Substitutions in a Minibinder Against a Ferrimonas VCBS Repeat-Containing Protein

An aspartate stands out among the mostly nonpolar residues of one strand of the target, a VCBS repeat-containing protein from Ferrimonas, of which the sequence shown may be a single domain. That strand, a neighbouring strand and a leucine-rich helix made up the site for a 66-residue minibinder. All structures and binding effects described here were computed, and however plausible, none was measured.

Target sequence: MRCLVGVLLLGLWGCQSSSEQDCQPTPSSLHQIEGEQVQVPSKGYVQVLAARGDLNGDGNADLVDIVRFDGGGSGSFYYLSANLAQGCDWQPQESVFLGDRIGLDGLSVIAAEVRVSMRVRGDAEPMATPAHIAVERRFRLTELGLAAVD

Starting binder sequence: QELEDFDVIKAYLYQEGDYEYFVYELKDGTYVYYDVDDENYEYVTVVDKDGNEHVIIASLLPEFLQ

This is the structural model for those sequences.
Amino acid sequence: MRCLVGVLLLGLWGCQSSSEQDCQPTPSSLHQIEGEQVQVPSKGYVQVLAARGDLNGDGNADLVDIVRFDGGGSGSFYYLSANLAQGCDWQPQESVFLGDRIGLDGLSVIAAEVRVSMRVRGDAEPMATPAHIAVERRFRLTELGLAAVD
Amino acid sequence: QELEDFDVIKAYLYQEGDYEYFVYELKDGTYVYYDVDDENYEYVTVVDKDGNEHVIIASLLPEFLQ
């Protein structure tokens, strides 16, 4: 039971103070996907990974996450999404499509660069083949949302 | 476990909103967060000594920390 482990550890270090802001944004809020605002979680949408970092240089930690959409068909569609912290509000940025039925190995924010470690399949492989080719994609925030960098 | 070969100097429970983590502080200033509610501990969150946040597959953690 998770609560028993929490009780054993809680009293020693539970008062670690890292921030005094009362309006810390939450990771599962509004997202902008394919030009539409989407609440996550909602029908078919779920957050699968999240990491924080300052994407626009304003000193506030922003949220980067990967959202999966399962619409009832055979596909599982993954999007990289970002929300900028502005006071107590989130400002969703246009997401970028990562792929259908990919594997996820990691998500990092290094300075303003977002890195996604993921697995894909070869161009000639059927979509039933599990994603197995490791690749790393890198992204930065632009005025039009998240965009890949080379 | 993934941290067996690393010098853990502190271990504690940390709560942030509705989320709860087992936290391990390493000698070099790295923090490793395990989500208490993740049934399989499939992913871990690492805050490196420079303050960068990484989410990675837990089994890859030893390679990541080297």

In the starting model, the binder's fifth strand paired with the target's strand, forming backbone hydrogen bonds from binder Glu53, Val55 and Ile57 to target Val109, Leu107 and Asp105, respectively. Binder Tyr43 rested against target Leu49, while binder Glu16 and Glu53 formed salt bridges with target Arg52. Each trial was made on the parent sequence, meaning the best design so far, and compared with it.

Trial 1. Glu39→Trp and Asn52→Tyr together gave a large predicted loss. In the fifth strand, Asn52 had lain against target Ile110, and the tyrosine reached Ala111 as well. Loop position 39 had no lasting target contact with either side chain. The binder shifted and its Glu53 lost the salt bridge to target Arg52, but neither substitution could be blamed individually.

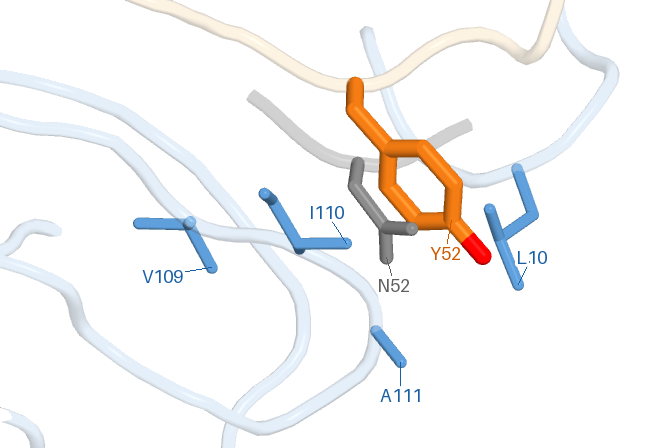
Asn52→Tyr near target Ile110 and Ala111, with the old side chain in gray, the new one in orange and target residues in blue. Throughout, dashed lines are the polar contacts of just the one model drawn; the text follows the consensus of the predictions, so the two can differ.

Trial 2. With Val36→Trp and Val55→Trp, the modelled interface deteriorated sharply. No reliable bound arrangement emerged. Val36 had been in a loop without steady target contact, whereas Val55 had hydrogen-bonded through its backbone to target Leu107. A bulky indole in the middle of the paired strand may have been hard to accommodate, although the loop substitution could also have contributed.

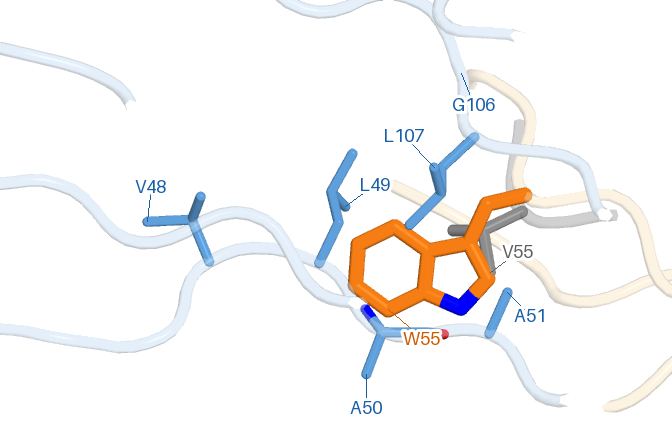
Val55→Trp near target Leu49 and Leu107, with the variant laid onto the parent's pose.

Trial 3. Val36→Asp and Glu53→Trp left predicted affinity about the same. The loop aspartate did not engage the target. The tryptophan kept the glutamate's packing against target Ala51 and Arg52 and its backbone bond to Val109, but gave up the salt bridge and the hydrogen bond to the Arg52 backbone. As the binder shifted, its Glu16 also lost a salt bridge, while its Asn52 bonded to the target Ala111 backbone and its Val55 settled against target Leu107. These gains may have offset the losses.

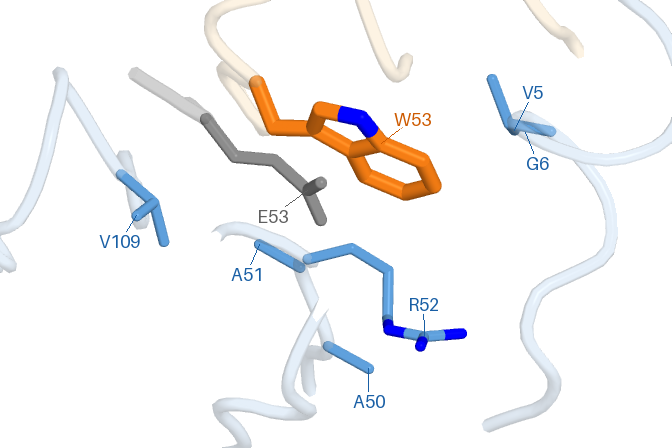
Glu53→Trp beside target Ala51, Arg52 and Val109.

Trial 4. Tyr33→Phe made no appreciable difference to the score. The tyrosine, in the third strand, had held no steady contact; in a shifted pose, the phenylalanine lay against Leu8 and Leu9 of the target helix. A ring without a hydroxyl suits leucine neighbours, but this contact brought no evident benefit, and the starting design remained the parent sequence.

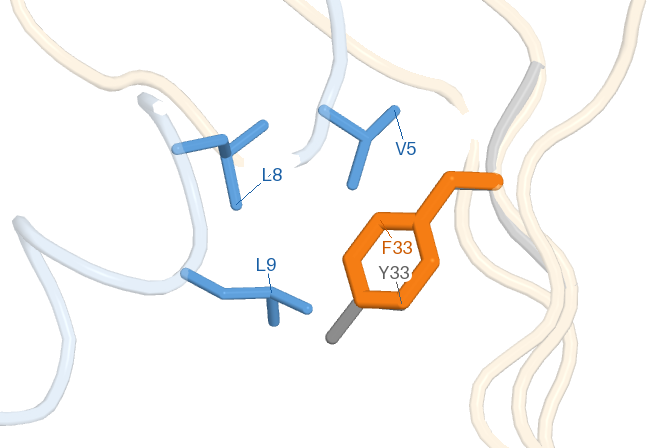
Tyr33→Phe near target Leu8 and Leu9, with the old binder laid onto the new pose.

Trial 5. The combination of Val36→Glu and His54→Phe came out far behind in the prediction. The variant could not be placed confidently on the target. His54, in the fifth strand, had hydrogen-bonded to target Ser108 and packed against Ser108 and Ile110, and a phenyl ring cannot supply that bond. Since loop position 36 had accepted another acid in trial 3, removal of the histidine was the likelier cause.

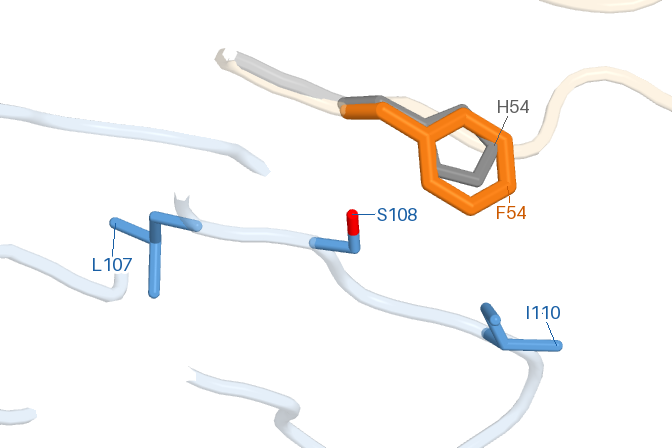
His54→Phe near target Ser108 and Ile110, with the variant laid onto the parent's pose.

Trial 6. Glu20→Arg and Asp38→Glu produced neither a predicted gain nor a loss. Position 20, in the second strand, and position 38, in a loop, had no persistent target contact before or after. The pose moved, but even the charge reversal seemed to matter little without a partner across the interface.

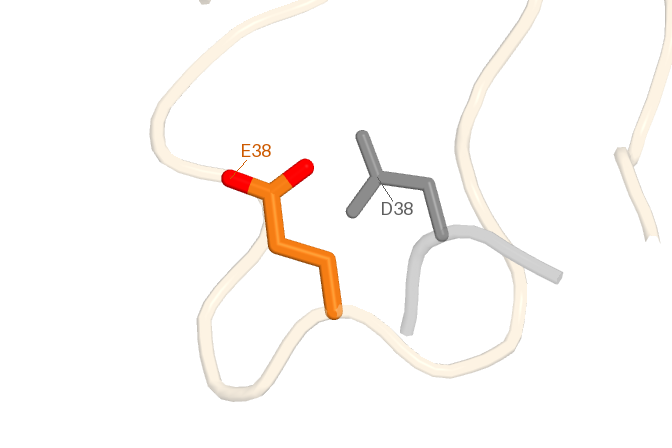
Asp38→Glu, with no target residue close enough to be drawn.

Trial 7. When Tyr43→Glu was made, predicted affinity fell steeply. The fourth-strand tyrosine had packed against target Leu49 and hydrogen-bonded to the backbone of Leu104; with glutamate, no dependable pose was found. This single substitution exchanged an aromatic ring for a charge beside nonpolar side chains, and probably also brought an acid unfavorably close to target Asp105.

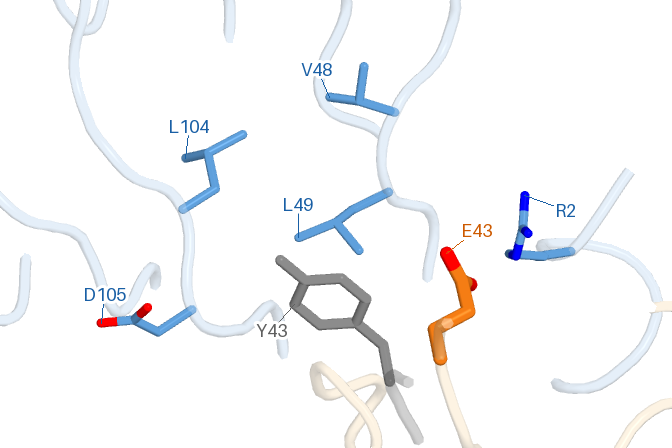
Tyr43→Glu near target Leu49, Leu104 and Asp105.

Trial 8. Val47→Ile with Asn52→Tyr came out ahead in the prediction and became the parent sequence. The tyrosine again extended the contact from target Ile110 to Ala111, a nonpolar patch suited to a broad ring. Fourth-strand position 47 held no steady target contact with either residue. The binder shifted, bringing its Leu60 against target Asp105 and breaking the salt bridges from its Glu16 and Glu53 to target Arg52. The credit could not be divided, but the contrast with trial 1 suggested that Trp39 had been harmful, that Ile47 helped, or both.

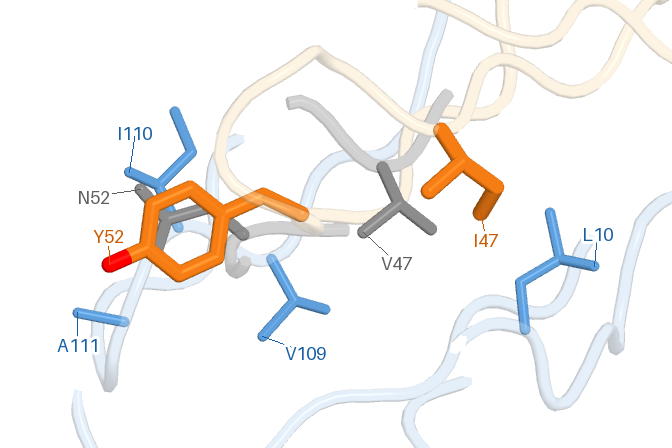
Asn52→Tyr and Val47→Ile, with target Leu10, Val109, Ile110 and Ala111.

Trial 9. Ile57→Arg gave a predicted gain and was carried into the parent sequence. Like the isoleucine, this fifth-strand arginine packed against target Asp105 and paired with its backbone. It also formed a salt bridge with that aspartate and a hydrogen bond to the target Leu104 backbone. The long side chain apparently preserved the packing while offering a positive, hydrogen-donating tip to partners that isoleucine could not satisfy.

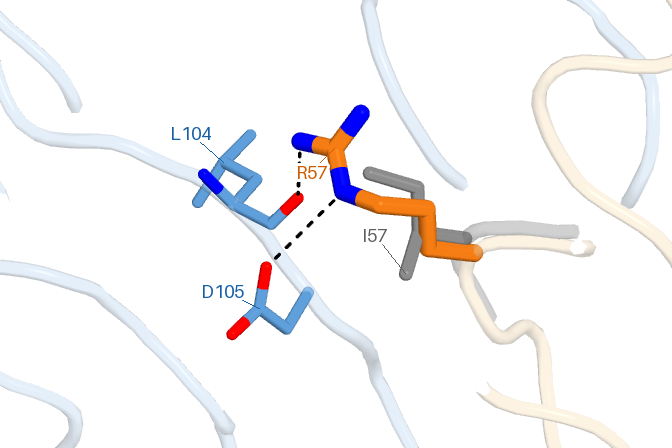
Ile57→Arg beside target Leu104 and Asp105.

Trial 10. After Asp38→Leu and Ile47→Thr, the design was far inferior by the score. It had no well-defined binding position, yet neither original residue had been in steady contact with the target, so the contacts offered no explanation. A polar threonine in the fourth strand might have disturbed the binder's own packing, but that remained conjecture.

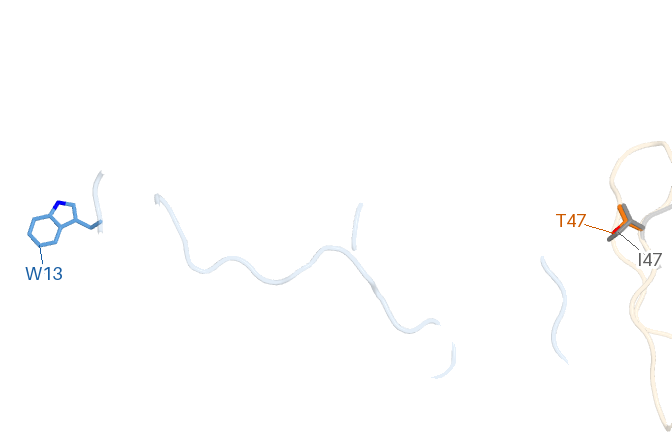
Ile47→Thr near target Trp13.

Trial 11. Tyr43→Phe and Arg57→Phe brought a large predicted loss. The complex could no longer be modelled with confidence. Tyr43 had by now been packing against both target Leu49 and Leu104, and it and Arg57 had each hydrogen-bonded to the Leu104 backbone. Phenylalanine side chains could make neither those bonds nor the salt bridge to target Asp105, although this trial could not show which substitution mattered more.

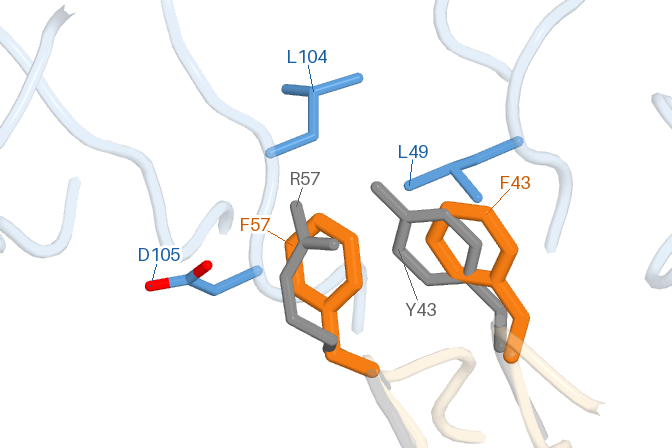
Tyr43→Phe and Arg57→Phe near target Leu49, Leu104 and Asp105, with the variant laid onto the parent's pose.

Trial 12. Tyr33→Phe, made on the current parent sequence, left the modelled interface about as good as before. The tyrosine had only grazed target Leu9 and Leu12, and the phenylalanine packed against Leu12. As in trial 4, added nonpolar contact with the target helix earned no clear advantage.

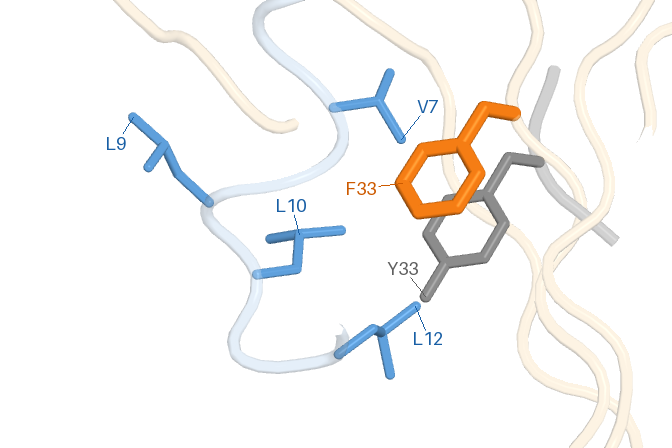
Tyr33→Phe near target Leu9 and Leu12.

Trial 13. With Asp35→Asn and Asp50→Asn, predicted affinity held level. Neither position, the former in the third strand and the latter in a loop, engaged the target as acid or as amide. The pose shifted, but these negative charges appeared to have little bearing on the interface.

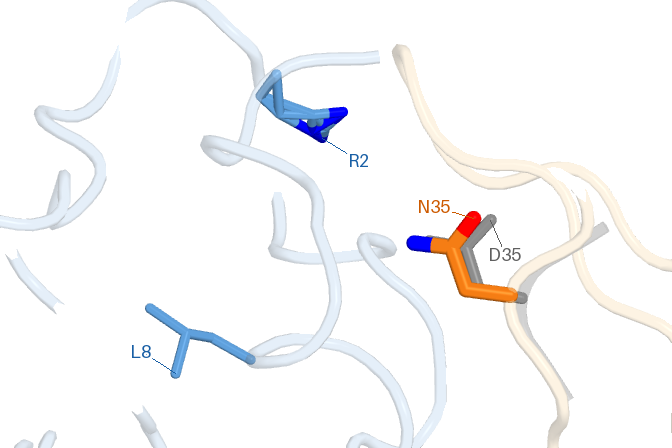
Asp35→Asn near target Arg2 and Leu8.

Trial 14. Glu39→Lys and Arg57→Tyr caused the modelled interface to deteriorate severely. No convincing bound pose remained. Glu39 had made no steady contact from its loop, whereas Arg57 had been paired with target Asp105, whose charge tyrosine cannot balance. Lost charge alone seemed an incomplete explanation, because the earlier isoleucine had supported a pose. An aromatic ring may have fitted poorly here, or the loop may have been sensitive, as trial 1 also allowed.

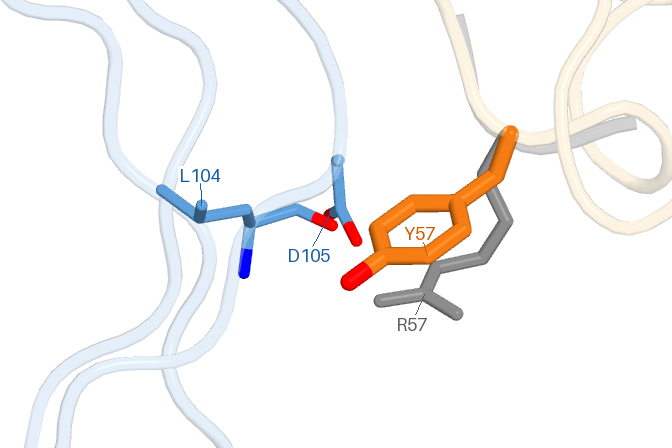
Arg57→Tyr near target Leu104 and Asp105, with the variant laid onto the parent's pose.

Trial 15. Asp38→Trp and Val55→Met finished roughly even with the parent sequence in the prediction. The loop tryptophan found no lasting contact. In a shifted pose, the methionine retained the backbone bond to target Leu107 and added packing against Leu49. Its flexible chain may have fitted where the rigid tryptophan of trial 2 could not, though without a net gain.

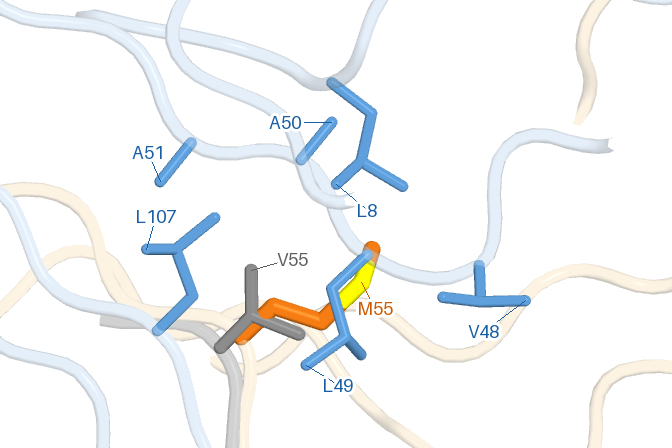
Val55→Met near target Leu49 and Leu107.

Trial 16. Tyr19→Trp and Tyr43→Phe had little effect on the score. In the second strand, a glancing contact with target Leu4 disappeared. The binder shifted, and Phe43, lacking the hydrogen bond to the target Leu104 backbone, still packed against Leu49 and Leu104 and reached Asp105. The ring therefore seemed more important than its hydroxyl, which made Arg57→Phe the likelier source of the loss in trial 11.

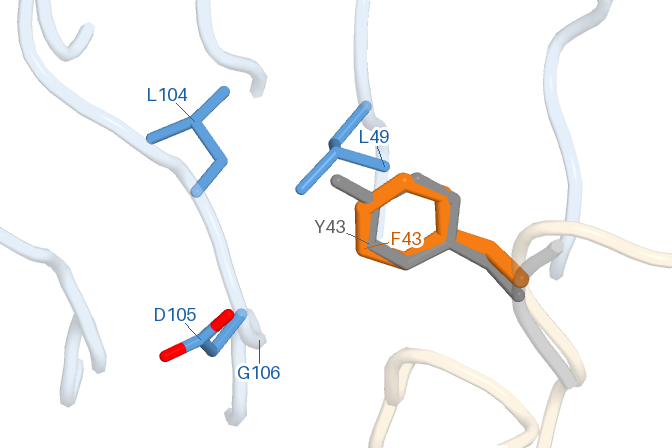
Tyr43→Phe beside target Leu49, Leu104 and Asp105.

Trial 17. On making Tyr52→Leu, predicted affinity fell markedly. The leucine still touched target Ile110 but, like the original asparagine, did not pack against Ala111. Nonpolar character alone was evidently insufficient, and the tyrosine's greater reach and flat face probably mattered. This single substitution supported a real contribution from Tyr52 to the predicted gain of trial 8.

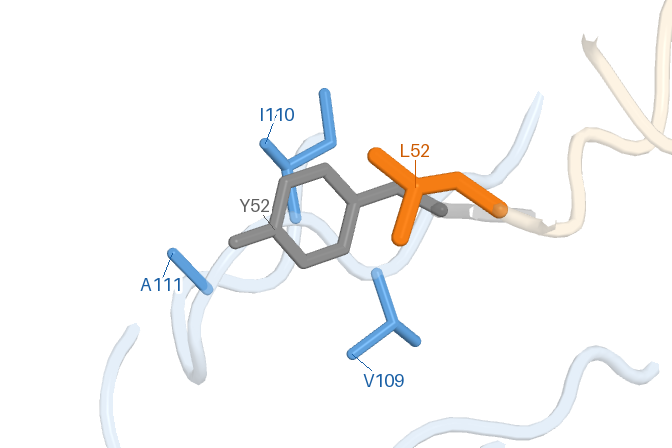
Tyr52→Leu beside target Ile110 and Ala111.

Trial 18. Asp35→Asn by itself left the prediction essentially unchanged. The pose moved, but neither side chain made steady contact with the target from the third strand. This agreed with trial 13 and suggested that no opposing effects had been hidden in that pair.

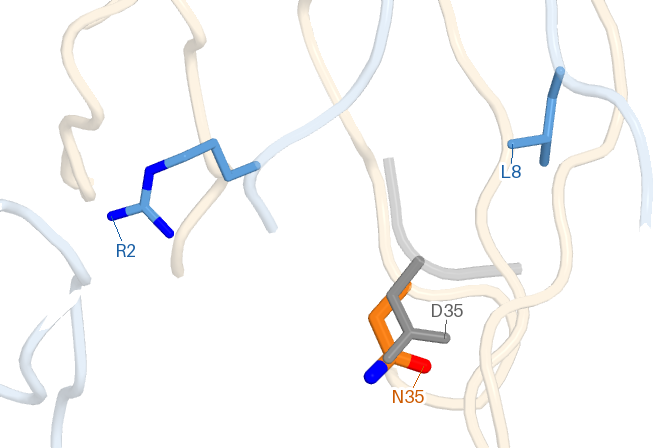
Asp35→Asn, shown with target Arg2 and Leu8.

The best design was the one reached in trial 9, carrying Val47→Ile, Asn52→Tyr and Ile57→Arg. It was far superior to the starting design by the score, and its interface was modelled with confidence. Beyond the paired strand, binder Glu16 hydrogen-bonded to the target Gly11 backbone, and binder Tyr21 and Leu60 rested against target Leu8 and Asp105, respectively.

Final binder sequence: QELEDFDVIKAYLYQEGDYEYFVYELKDGTYVYYDVDDENYEYVTVIDKDGYEHVIRASLLPEFLQ

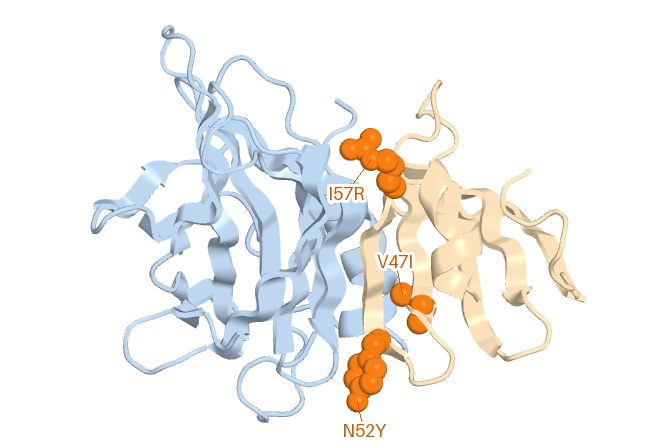
The whole final complex, with the target in pale blue, the binder in pale orange and side chains that differ from the start as orange spheres.

The predictions favored a binder that paired with the target strand through the backbone of binder positions 53, 55 and 57, with side chains matched to the surface along it. They favored tyrosine at binder position 52 to cover target Ile110 and Ala111, and arginine at 57 to meet target Asp105 and the Leu104 backbone. Position 43 called for an aromatic ring against target Leu49 and Leu104, with the hydroxyl optional. Histidine at 54, bonded to target Ser108, appeared worth keeping, as did isoleucine at 47, though neither was tested alone. Valine or methionine served at 55. Salt bridges to target Arg52 appeared dispensable, and extra packing from binder position 33 onto the helix offered little.

The clearest binder substitutions to avoid were glutamate at 43 and leucine at 52. On the weaker evidence of paired substitutions, the predictions also disfavored phenylalanine at 54, tryptophan at 55, aromatic rings at 57 and threonine at 47.